# Mutating a minibinder against the ribonuclease VapC

A phenylalanine on the N-terminal loop of the bacterial ribonuclease VapC offered an aromatic ring for a binder to gather around. The same site included hydrophobic side chains, two aspartates and an arginine. All structures and all verdicts on binding here came from calculation, and none from experiment.

Target sequence: MTFNFESVPVVVDASAAIELLGGDAGWTEMFDRWVTEDRMLLAPAHFLAEVANGQLIGQRVPAADVASRLERLLAAGMQLADRGLPGLLEAITLADRHRLTVYDALYLQLALDVDGQLATLDRDLARAATAEDVTLAA

Starting 90-residue minibinder: SKPYWLLYFLARKVDKENAKSSLNLMNRVADGDDGDDDDEDLEKLKAFLERVLKFVKKEMKKGKYSEEELEQVKDFIEETLEEIEERLAQ

Predicted structure:
């Protein structure tokens, strides 16, 4: 599988992924389009745990189904990006500037790193992205 | 399972303007494409990849990224450079 580097990457946060995996028709259609377009689909390393927690604890999805859903995301081509401590230090600056959690700021920092778009339902994260001139993918 | 995001990120650090086009050509070369790329395009790709490789090796000494992913990026670049050299030698 090769990616089209002329396409704009999409950073997908946990809120968008939870809606997609829960069967939301709009998010499913957008995600399928991104896959068809061979866009680079990215998330920070903590994404899988955040999605798993939201499904297991928040939506009471059975554990086996949570695991299956996570495997399907990775099979569709999502990549986990981890810049280690340097990336975290940059995310802390964004979190302070925009009053985000560090977890949310890591999504925004990744989008800045790759000149990508951000997919999120979190209004505070979307506002911070717009302030940083990061286009929302939705 | 190659870390294409890291290759793209590092290539942009080296040359933001040309990273996308160079990496798309790299993909064609790596896939064994017998395309119509002329020697001038291959020489430009070679020079670009050599700059990225130098930067990758510098970053490996700093320990800022996953050593495993950086090694995979380095190996991919080196394999592509070998293919370019073979084509240019013809």
């Amino acid at each position: 599988m090769t990616f089209n580097f002329e396409s704009v990457p999409v950073v997908v946060d946990a809120s968008a992924a939870i809606e997609l995996l829960g069967g939301d028709a709009g998010w499913t259609e957008m995600f399928d389009r991104w896959v068809t377009e061979d866009r680079m689909l990215l998330a920070p390393a903590h994404f899988l745990a955040e999605v798993a927690n939201g499904q297991l604890i928040g939506q009471r999805v059975p554990a086996a189904d949570v695991a299956s859903r996570l495997e399907r995301l990775l099979a569709a081509g999502m990549q986990l990006a981890d810049r280690g401590l340097p990336g975290l230090l940059e995310a802390i600056t964004l979190a302070d500037r925009h009053r985000l959690t560090v977890y949310d700021a890591l999504y925004l920092q990744l989008a800045l790193d790759v000149d990508g778009q951000l997919a999120t339902l979190d209004r505070d994260l979307a506002r911070a992205a717009t302030a940083e001139d990061v286009t929302l993918a939705a | 399972s190659k870390p294409y995001w890291l290759l793209y990120f590092l290539a942009r650090k080296v040359d933001k303007e040309n990273a996308k086009s160079s990496l798309n050509l790299m993909n064609r070369v790596a896939d064994g494409d017998d395309g119509d790329d002329d020697d001038e395009d291959l020489e430009k790709l070679k020079a670009f990849l050599e700059r990225v490789l130098k930067f990758v090796k510098k970053e490996m000494k700093k320990g800022k990224y996953s050593e495993e992913e950086l090694e995979q990026v380095k190996d991919f670049i080196e394999e592509t450079l070998e293919e370019i050299e073979e084509r240019l030698a013809q």

In the starting model, Tyr4 and Tyr8 on the binder's first helix and Lys20, Leu23, Asn24 and Asn27 on its second surrounded that ring, the target's Phe5. The binder's Trp5 lay against the target's Leu42, Ala81 and Arg83. Each step mutated the baseline, the best design up to that point, and only improvements were carried forward.

## Step 1: S21Y

The binder's Ser21, on helix 2, grazed the target's Glu6. Tyrosine was predicted to be tolerated, and the baseline stayed. The variant could not be placed with confidence, so its contacts offered no explanation.

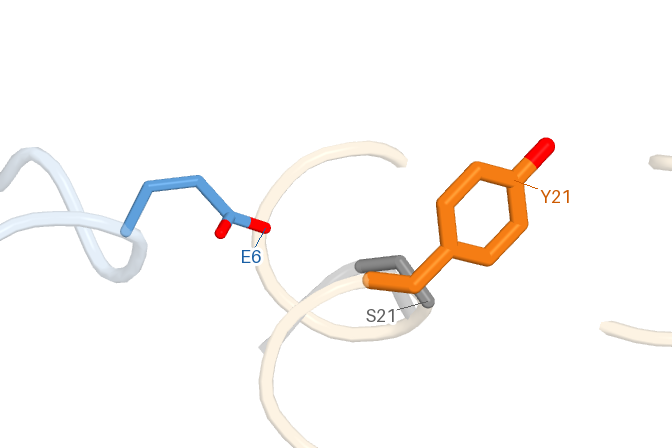
S21Y near the target's Glu6, with the old side chain gray, the new one orange and target residues blue. Here and below, any dashes link polar atoms that lie close in one sampled model; the text counts only contacts that most of the models share.

## Step 2: F9Y + R12E + N24A

On binder helix 1, Phe9 lay against the target's Arg83 and Asp113, and Arg12 formed a salt bridge with its Asp115. On helix 2, Asn24 touched the target's Phe5 and hydrogen-bonded to its backbone. Predicted affinity fell, and no reliable pose emerged. Glutamate might have repelled Asp115, and alanine has no side-chain hydrogen bond to offer, but the three effects could not be separated.

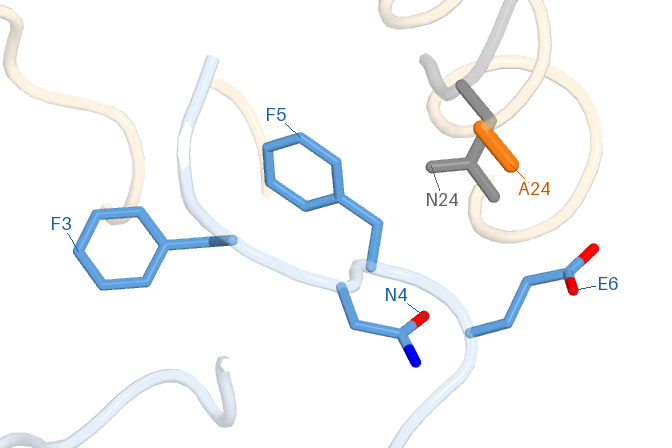
N24A beside the target's Phe3, Asn4, Phe5 and Glu6.

## Step 3: N27Q

The binder's Asn27 rested on the target's Phe5 from helix 2. Lengthening it by one methylene raised predicted affinity sharply, and N27Q entered the baseline.

Gln27 kept the Phe5 contact, reached the target's Thr2 and hydrogen-bonded to the backbone of its Phe3. The longer amide probably bridged a gap that asparagine could not. Elsewhere, the binder's Tyr8, Lys16 and Asn24 gained contacts with the target's Pro9, Asp115 and Asn4, respectively.

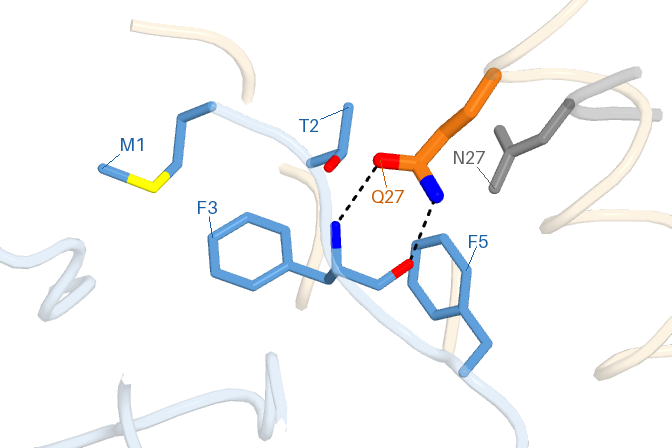
N27Q with the target's Met1, Thr2, Phe3 and Phe5.

## Step 4: P3G + L23N + N24L

The binder's Pro3, in a loop, brushed the target's Gln79. On helix 2, Leu23 and Asn24 both touched the target's Phe5, and Asn24 hydrogen-bonded to the target's Asn4 and the Phe5 backbone. The combination was predicted to be severely damaging, and its pose was uncertain. Swapping the hydrophobic and polar neighbours may have mismatched both, although glycine's flexibility could also have contributed.

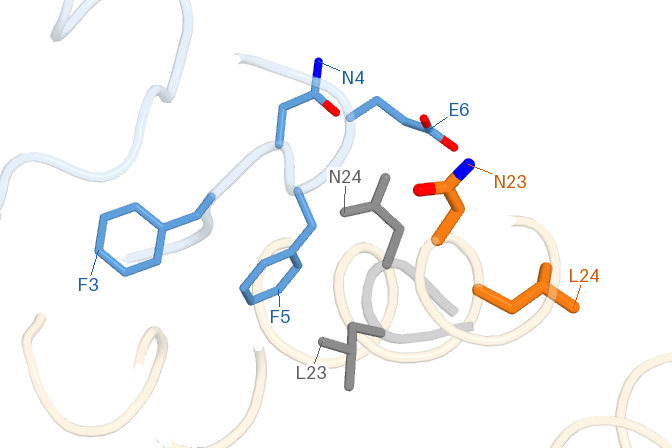
L23N and N24L, overlaid on the earlier pose, by the target's Phe3, Asn4, Phe5 and Glu6.

## Step 5: Y4L + K20I + K64F

The binder's Tyr4 covered the target's Phe3 and Phe5 and made a backbone hydrogen bond to its Gln79. Binder Lys20 touched the target's Phe5 and Glu6, while Lys64, in a loop, skimmed its Arg83. Predicted affinity dropped steeply.

Leu4 retained Phe3 and Gln79 but lost Phe5. Ile20 kept lysine's partners, Phe64 met the target's Pro86, and the binder's Asn24 traded its hydrogen bond to Asn4 for one to Glu6. The lost aromatic contact was a plausible cause, though not an isolated one.

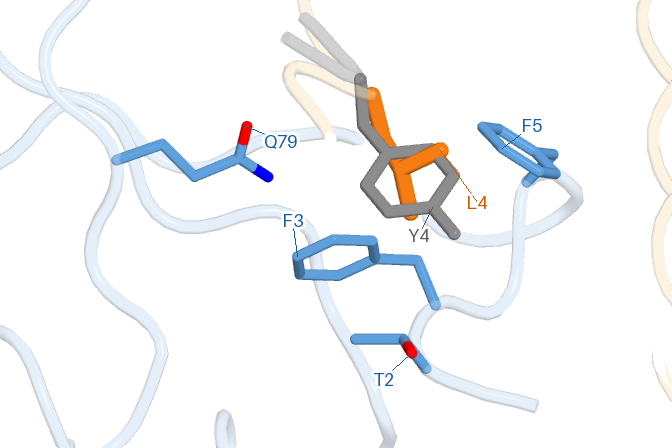
Y4L with the target's Thr2, Phe3, Phe5 and Gln79.

## Step 6: Y65W

The binder's loop residue Tyr65 only just reached the target's Arg83. Tryptophan left predicted affinity about level and was not kept. It found no persistent partner, suggesting that extra aromatic surface had little use at this edge.

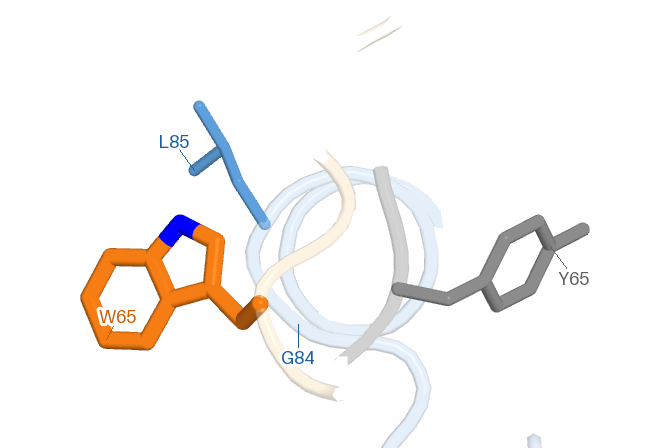
Y65W near the target's Gly84 and Leu85, with the old binder overlaid on the new pose.

## Step 7: Y8I

From helix 1, the binder's Tyr8 spanned the target's Phe5, Pro9, Met40 and Val114. Isoleucine was predicted to be damaging.

Ile8 kept three partners but missed Pro9. The binder's Arg12 gained contacts with the target's Leu112 and Val114, while binder residues Tyr4 and Trp5 lost their backbone hydrogen bonds to the target's Gln79. The shorter, branched side chain apparently filled the patch less well and let the helix shift.

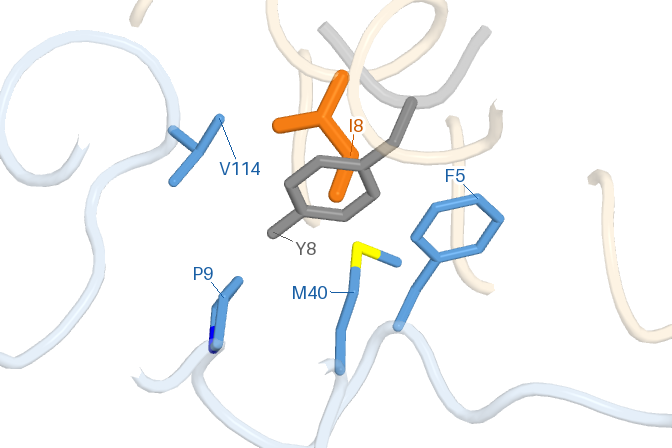
Y8I among the target's Phe5, Pro9, Met40 and Val114.

## Step 8: Y4K

This mutation replaced only the binder's Tyr4, whose ring lay against the target's Phe3 and Phe5. Predicted affinity fell heavily, and the binder had no dependable placement. A flexible, charged side chain was probably a poor partner for two phenylalanines. Like the Leu4 variant, this suggested a need for a ring here.

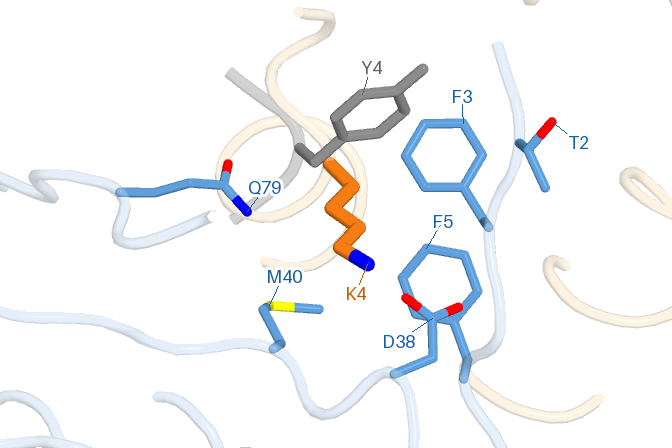
Y4K with the target's Thr2, Phe3, Phe5, Asp38, Met40 and Gln79.

## Step 9: Q27G

The binder's Gln27 touched the target's Thr2 and Phe5 and hydrogen-bonded to the Phe3 backbone. Glycine was predicted to be highly damaging, leaving no trustworthy pose. Removing the side chain presumably sacrificed those interactions and may also have loosened helix 2.

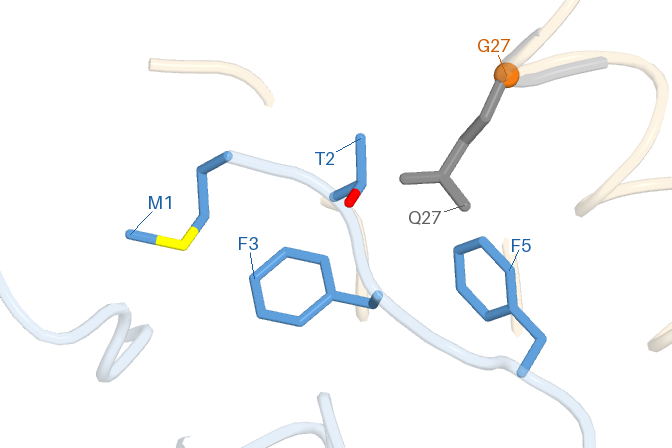
Q27G, overlaid on the earlier pose, by the target's Met1, Thr2, Phe3 and Phe5.

## Step 10: F9Y

The binder's Phe9 sat against the target's Arg83 and Asp113. Adding a hydroxyl was predicted to be advantageous, and F9Y joined the baseline.

Tyr9 preserved both contacts and added a hydrogen bond to Arg83. A ring with a polar tip seemed to suit this charged surface. In hindsight, the loss in step 2 more likely came from R12E, N24A or both.

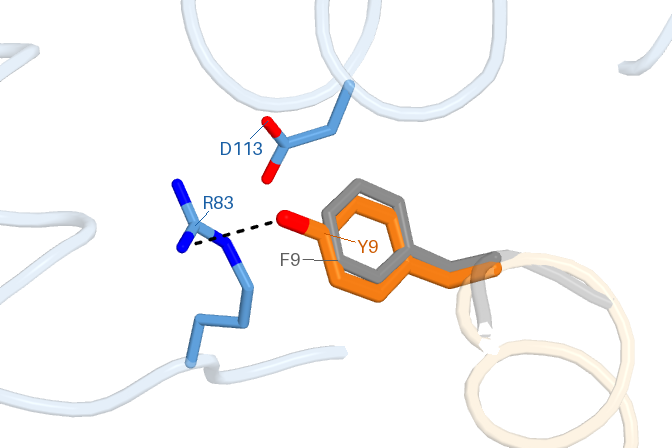
F9Y beside the target's Arg83 and Asp113.

## Step 11: S66D

Ser66, in a binder loop, had no lasting contact with the target. Aspartate was predicted to be neutral and was not adopted. It too made no steady contact, so its charge probably had little to act on.

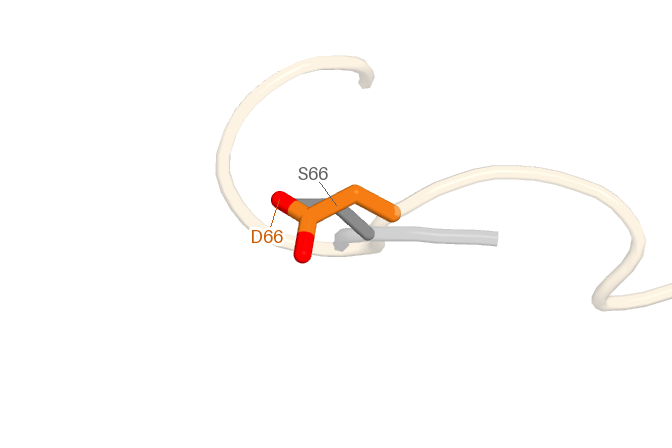
S66D, with no target residue close enough to be drawn.

## Step 12: Y9K

The binder's Tyr9 touched the target's Asp113 and hydrogen-bonded to its Arg83. With lysine, predicted affinity fell a long way.

Lys9 formed a salt bridge with Asp113 and a hydrogen bond to its backbone, but gave up Arg83. The binder's Trp5 and Lys16 also lost contacts with the target's Asp82 and Asp115, respectively. The new charge pair apparently could not replace a ring that served both target residues, perhaps partly because Arg83 repelled lysine.

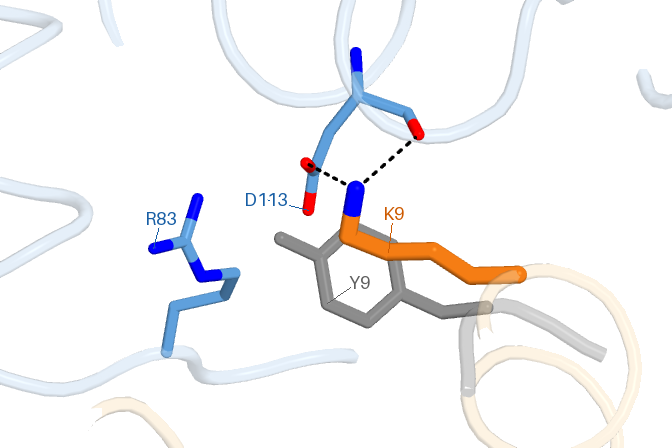
Y9K with the target's Arg83 and Asp113.

## Step 13: K64F

The binder's loop residue Lys64 now made glancing contact with the target's Pro86. Phenylalanine was predicted to be tolerated, without displacing the baseline. Phe64 settled against Pro86, but this peripheral contact seemed to add little. That made Y4L or K20I the likelier source of the loss in step 5.

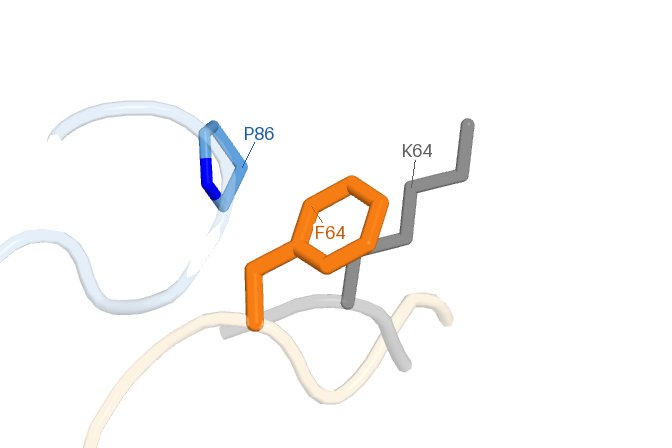
K64F next to the target's Pro86.

## Step 14: K20P

Lys20, early in binder helix 2, lay against the target's Phe5 and Glu6. Predicted affinity rose with proline, and K20P was carried forward.

Pro20 kept both contacts. The binder's Asn24 gained packing against the target's Asn4 and a hydrogen bond to its Glu6, while binder Ser21 lost its backbone hydrogen bond to Glu6. Proline often fits a helix's first turn, and its rigidity may have helped position Asn24.

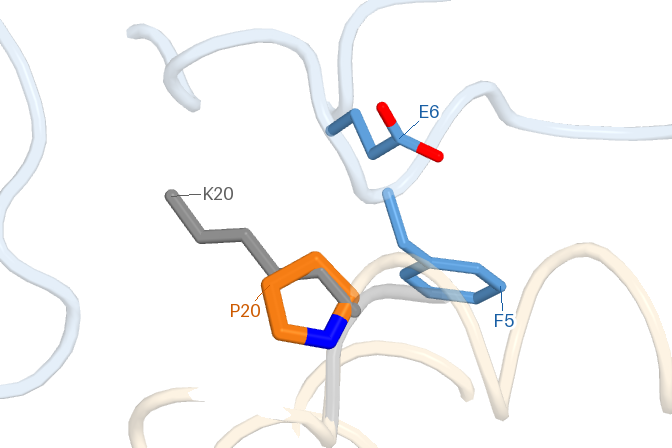
K20P against the target's Phe5 and Glu6.

## Step 15: L25F + D31A + K64N

On binder helix 2, Leu25 had no stable target contact and Asp31 grazed the target's Thr2. The binder's Lys64 brushed the target's Arg83. The trio was predicted to be advantageous, and all three entered the baseline. None of the new residues touched the target consistently, so contacts did not explain the gain, and no single mutation could be credited.

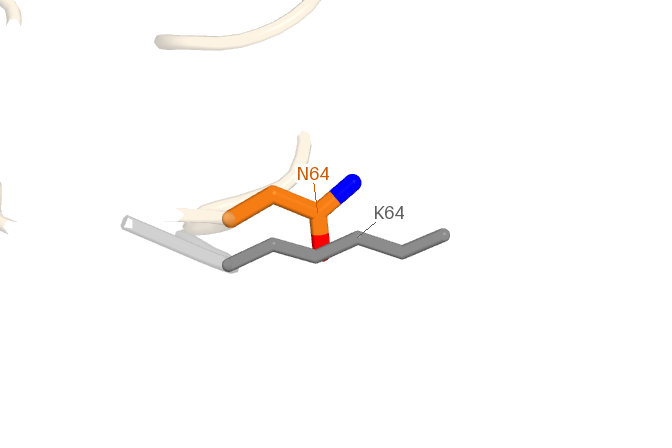
K64N, with no target residue near enough to be shown.

## Step 16: L23E

The binder's Leu23 pressed on the target's Phe5 from helix 2. Glutamate caused a large fall in predicted affinity and yielded no credible pose. Burying a carboxylate against that ring was probably costly, and the target's nearby Glu6 may have added repulsion.

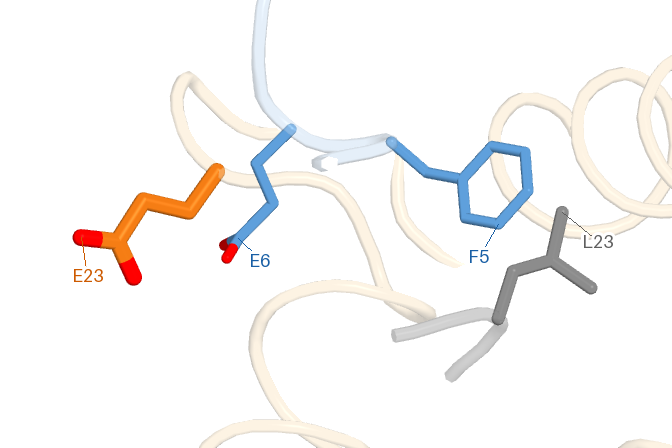
L23E, overlaid on the earlier pose, near the target's Phe5 and Glu6.

## Step 17: Y4F + R12K + P20T

The binder's Tyr4 touched the target's Phe3, Phe5 and Gln79, binder Arg12 packed and paired with the target's Asp115, and binder Pro20 rested on its Glu6. Together the mutations were predicted to be damaging.

Phe4 kept tyrosine's contacts, Lys12 kept the salt bridge without the packing, and Thr20 touched Phe5 and Glu6. The binder's Asn24 lost the Glu6 hydrogen bond that had arrived with proline. This hinted at P20T without excluding the others.

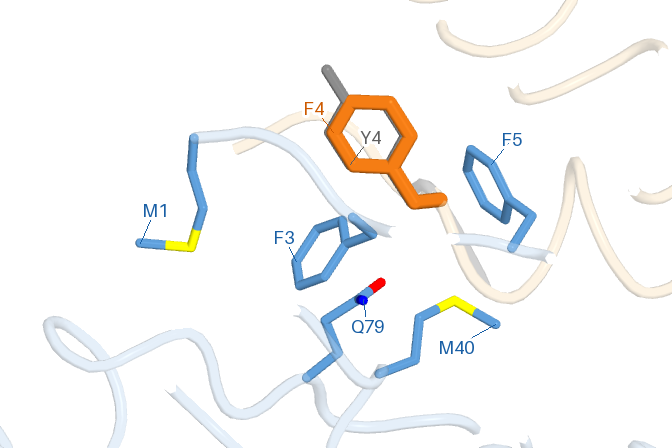
Y4F with the target's Met1, Phe3, Phe5, Met40 and Gln79.

## Step 18: P20V + S21N + Q27Y

Along binder helix 2, Pro20 touched the target's Glu6, Ser21 grazed it, and Gln27 held the target's Thr2, Phe5 and the Phe3 backbone. Predicted affinity fell sharply.

Val20 touched Phe5 and Glu6, and Asn21 remained marginal. Tyr27 lay against Phe3 and Phe5 but lost Thr2 and the backbone hydrogen bond. The binder's Tyr4, Trp5 and Tyr8 lost the target's Phe5, Arg83 and Val114, respectively. The bulky ring may have displaced helix 1, though proline's removal could also have mattered.

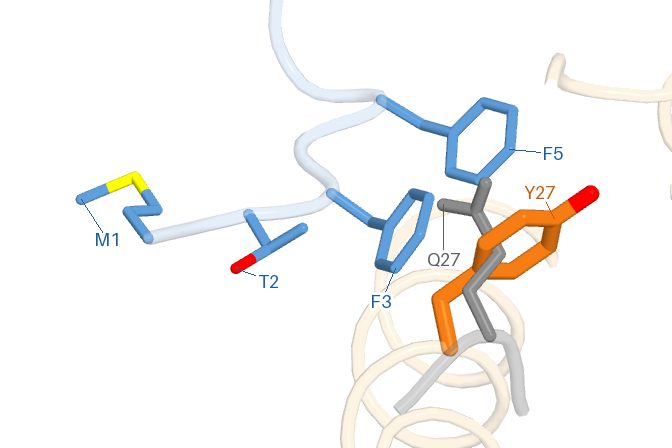
Q27Y with the target's Met1, Thr2, Phe3 and Phe5.

## Step 19: L23F

This mutation put an aromatic ring in place of the binder's Leu23, which touched the target's Phe5. It was predicted to be strongly damaging. Phe23 still reached Phe5, but the neighbouring binder residue Asn24 lost its packing against the target's Asn4 and Phe5, suggesting crowding. Taken with the polar variants, this implied that both size and hydrophobicity mattered here.

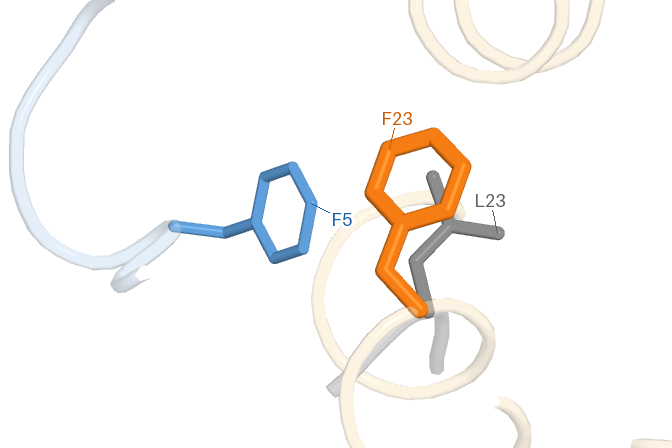
L23F beside the target's Phe5.

## The resulting design

The best design came from step 15 and carried F9Y + K20P + L25F + N27Q + D31A + K64N. Its predicted affinity was far above that of the start, and its interface was modelled with confidence.

Final sequence: SKPYWLLYYLARKVDKENAPSSLNFMQRVAAGDDGDDDDEDLEKLKAFLERVLKFVKKEMKKGNYSEEELEQVKDFIEETLEEIEERLAQ

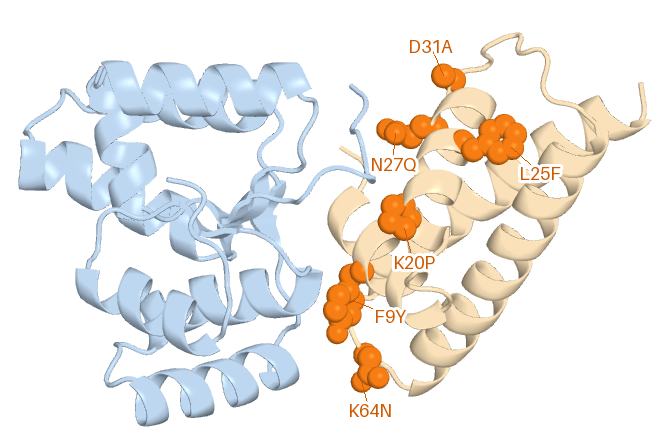
The final complex, with the target pale blue, the binder pale orange and side chains that differ from the start as orange spheres.

## What the target wanted from a binder

The predictions favored a close-fitting enclosure for the target's Phe5, with tyrosines at binder positions 4 and 8 and leucine at 23. Beside it, they favored amides that could hydrogen-bond to the target's N-terminal loop: Gln27 to the Phe3 backbone, and Asn24 to Asn4, Phe5 and Glu6. Proline was the preferred residue at binder position 20, while Asn24 was never mutated alone.

Across the site, the predictions favored tyrosine at binder position 9, against the target's Arg83 and Asp113, although its hydrogen bond was not seen in the final model. The binder's Trp5 covered the target's Leu42 and the stretch from Gln79 to Arg83, and binder Arg12 and Lys16 paired with the target's Asp115. These three were not tested individually.

The predictions disfavored lysine at binder positions 4 and 9, isoleucine at 8, charge or extra bulk at 23, and glycine at 27. Single mutations at the peripheral binder positions 21, 64, 65 and 66 left predicted affinity about where it was.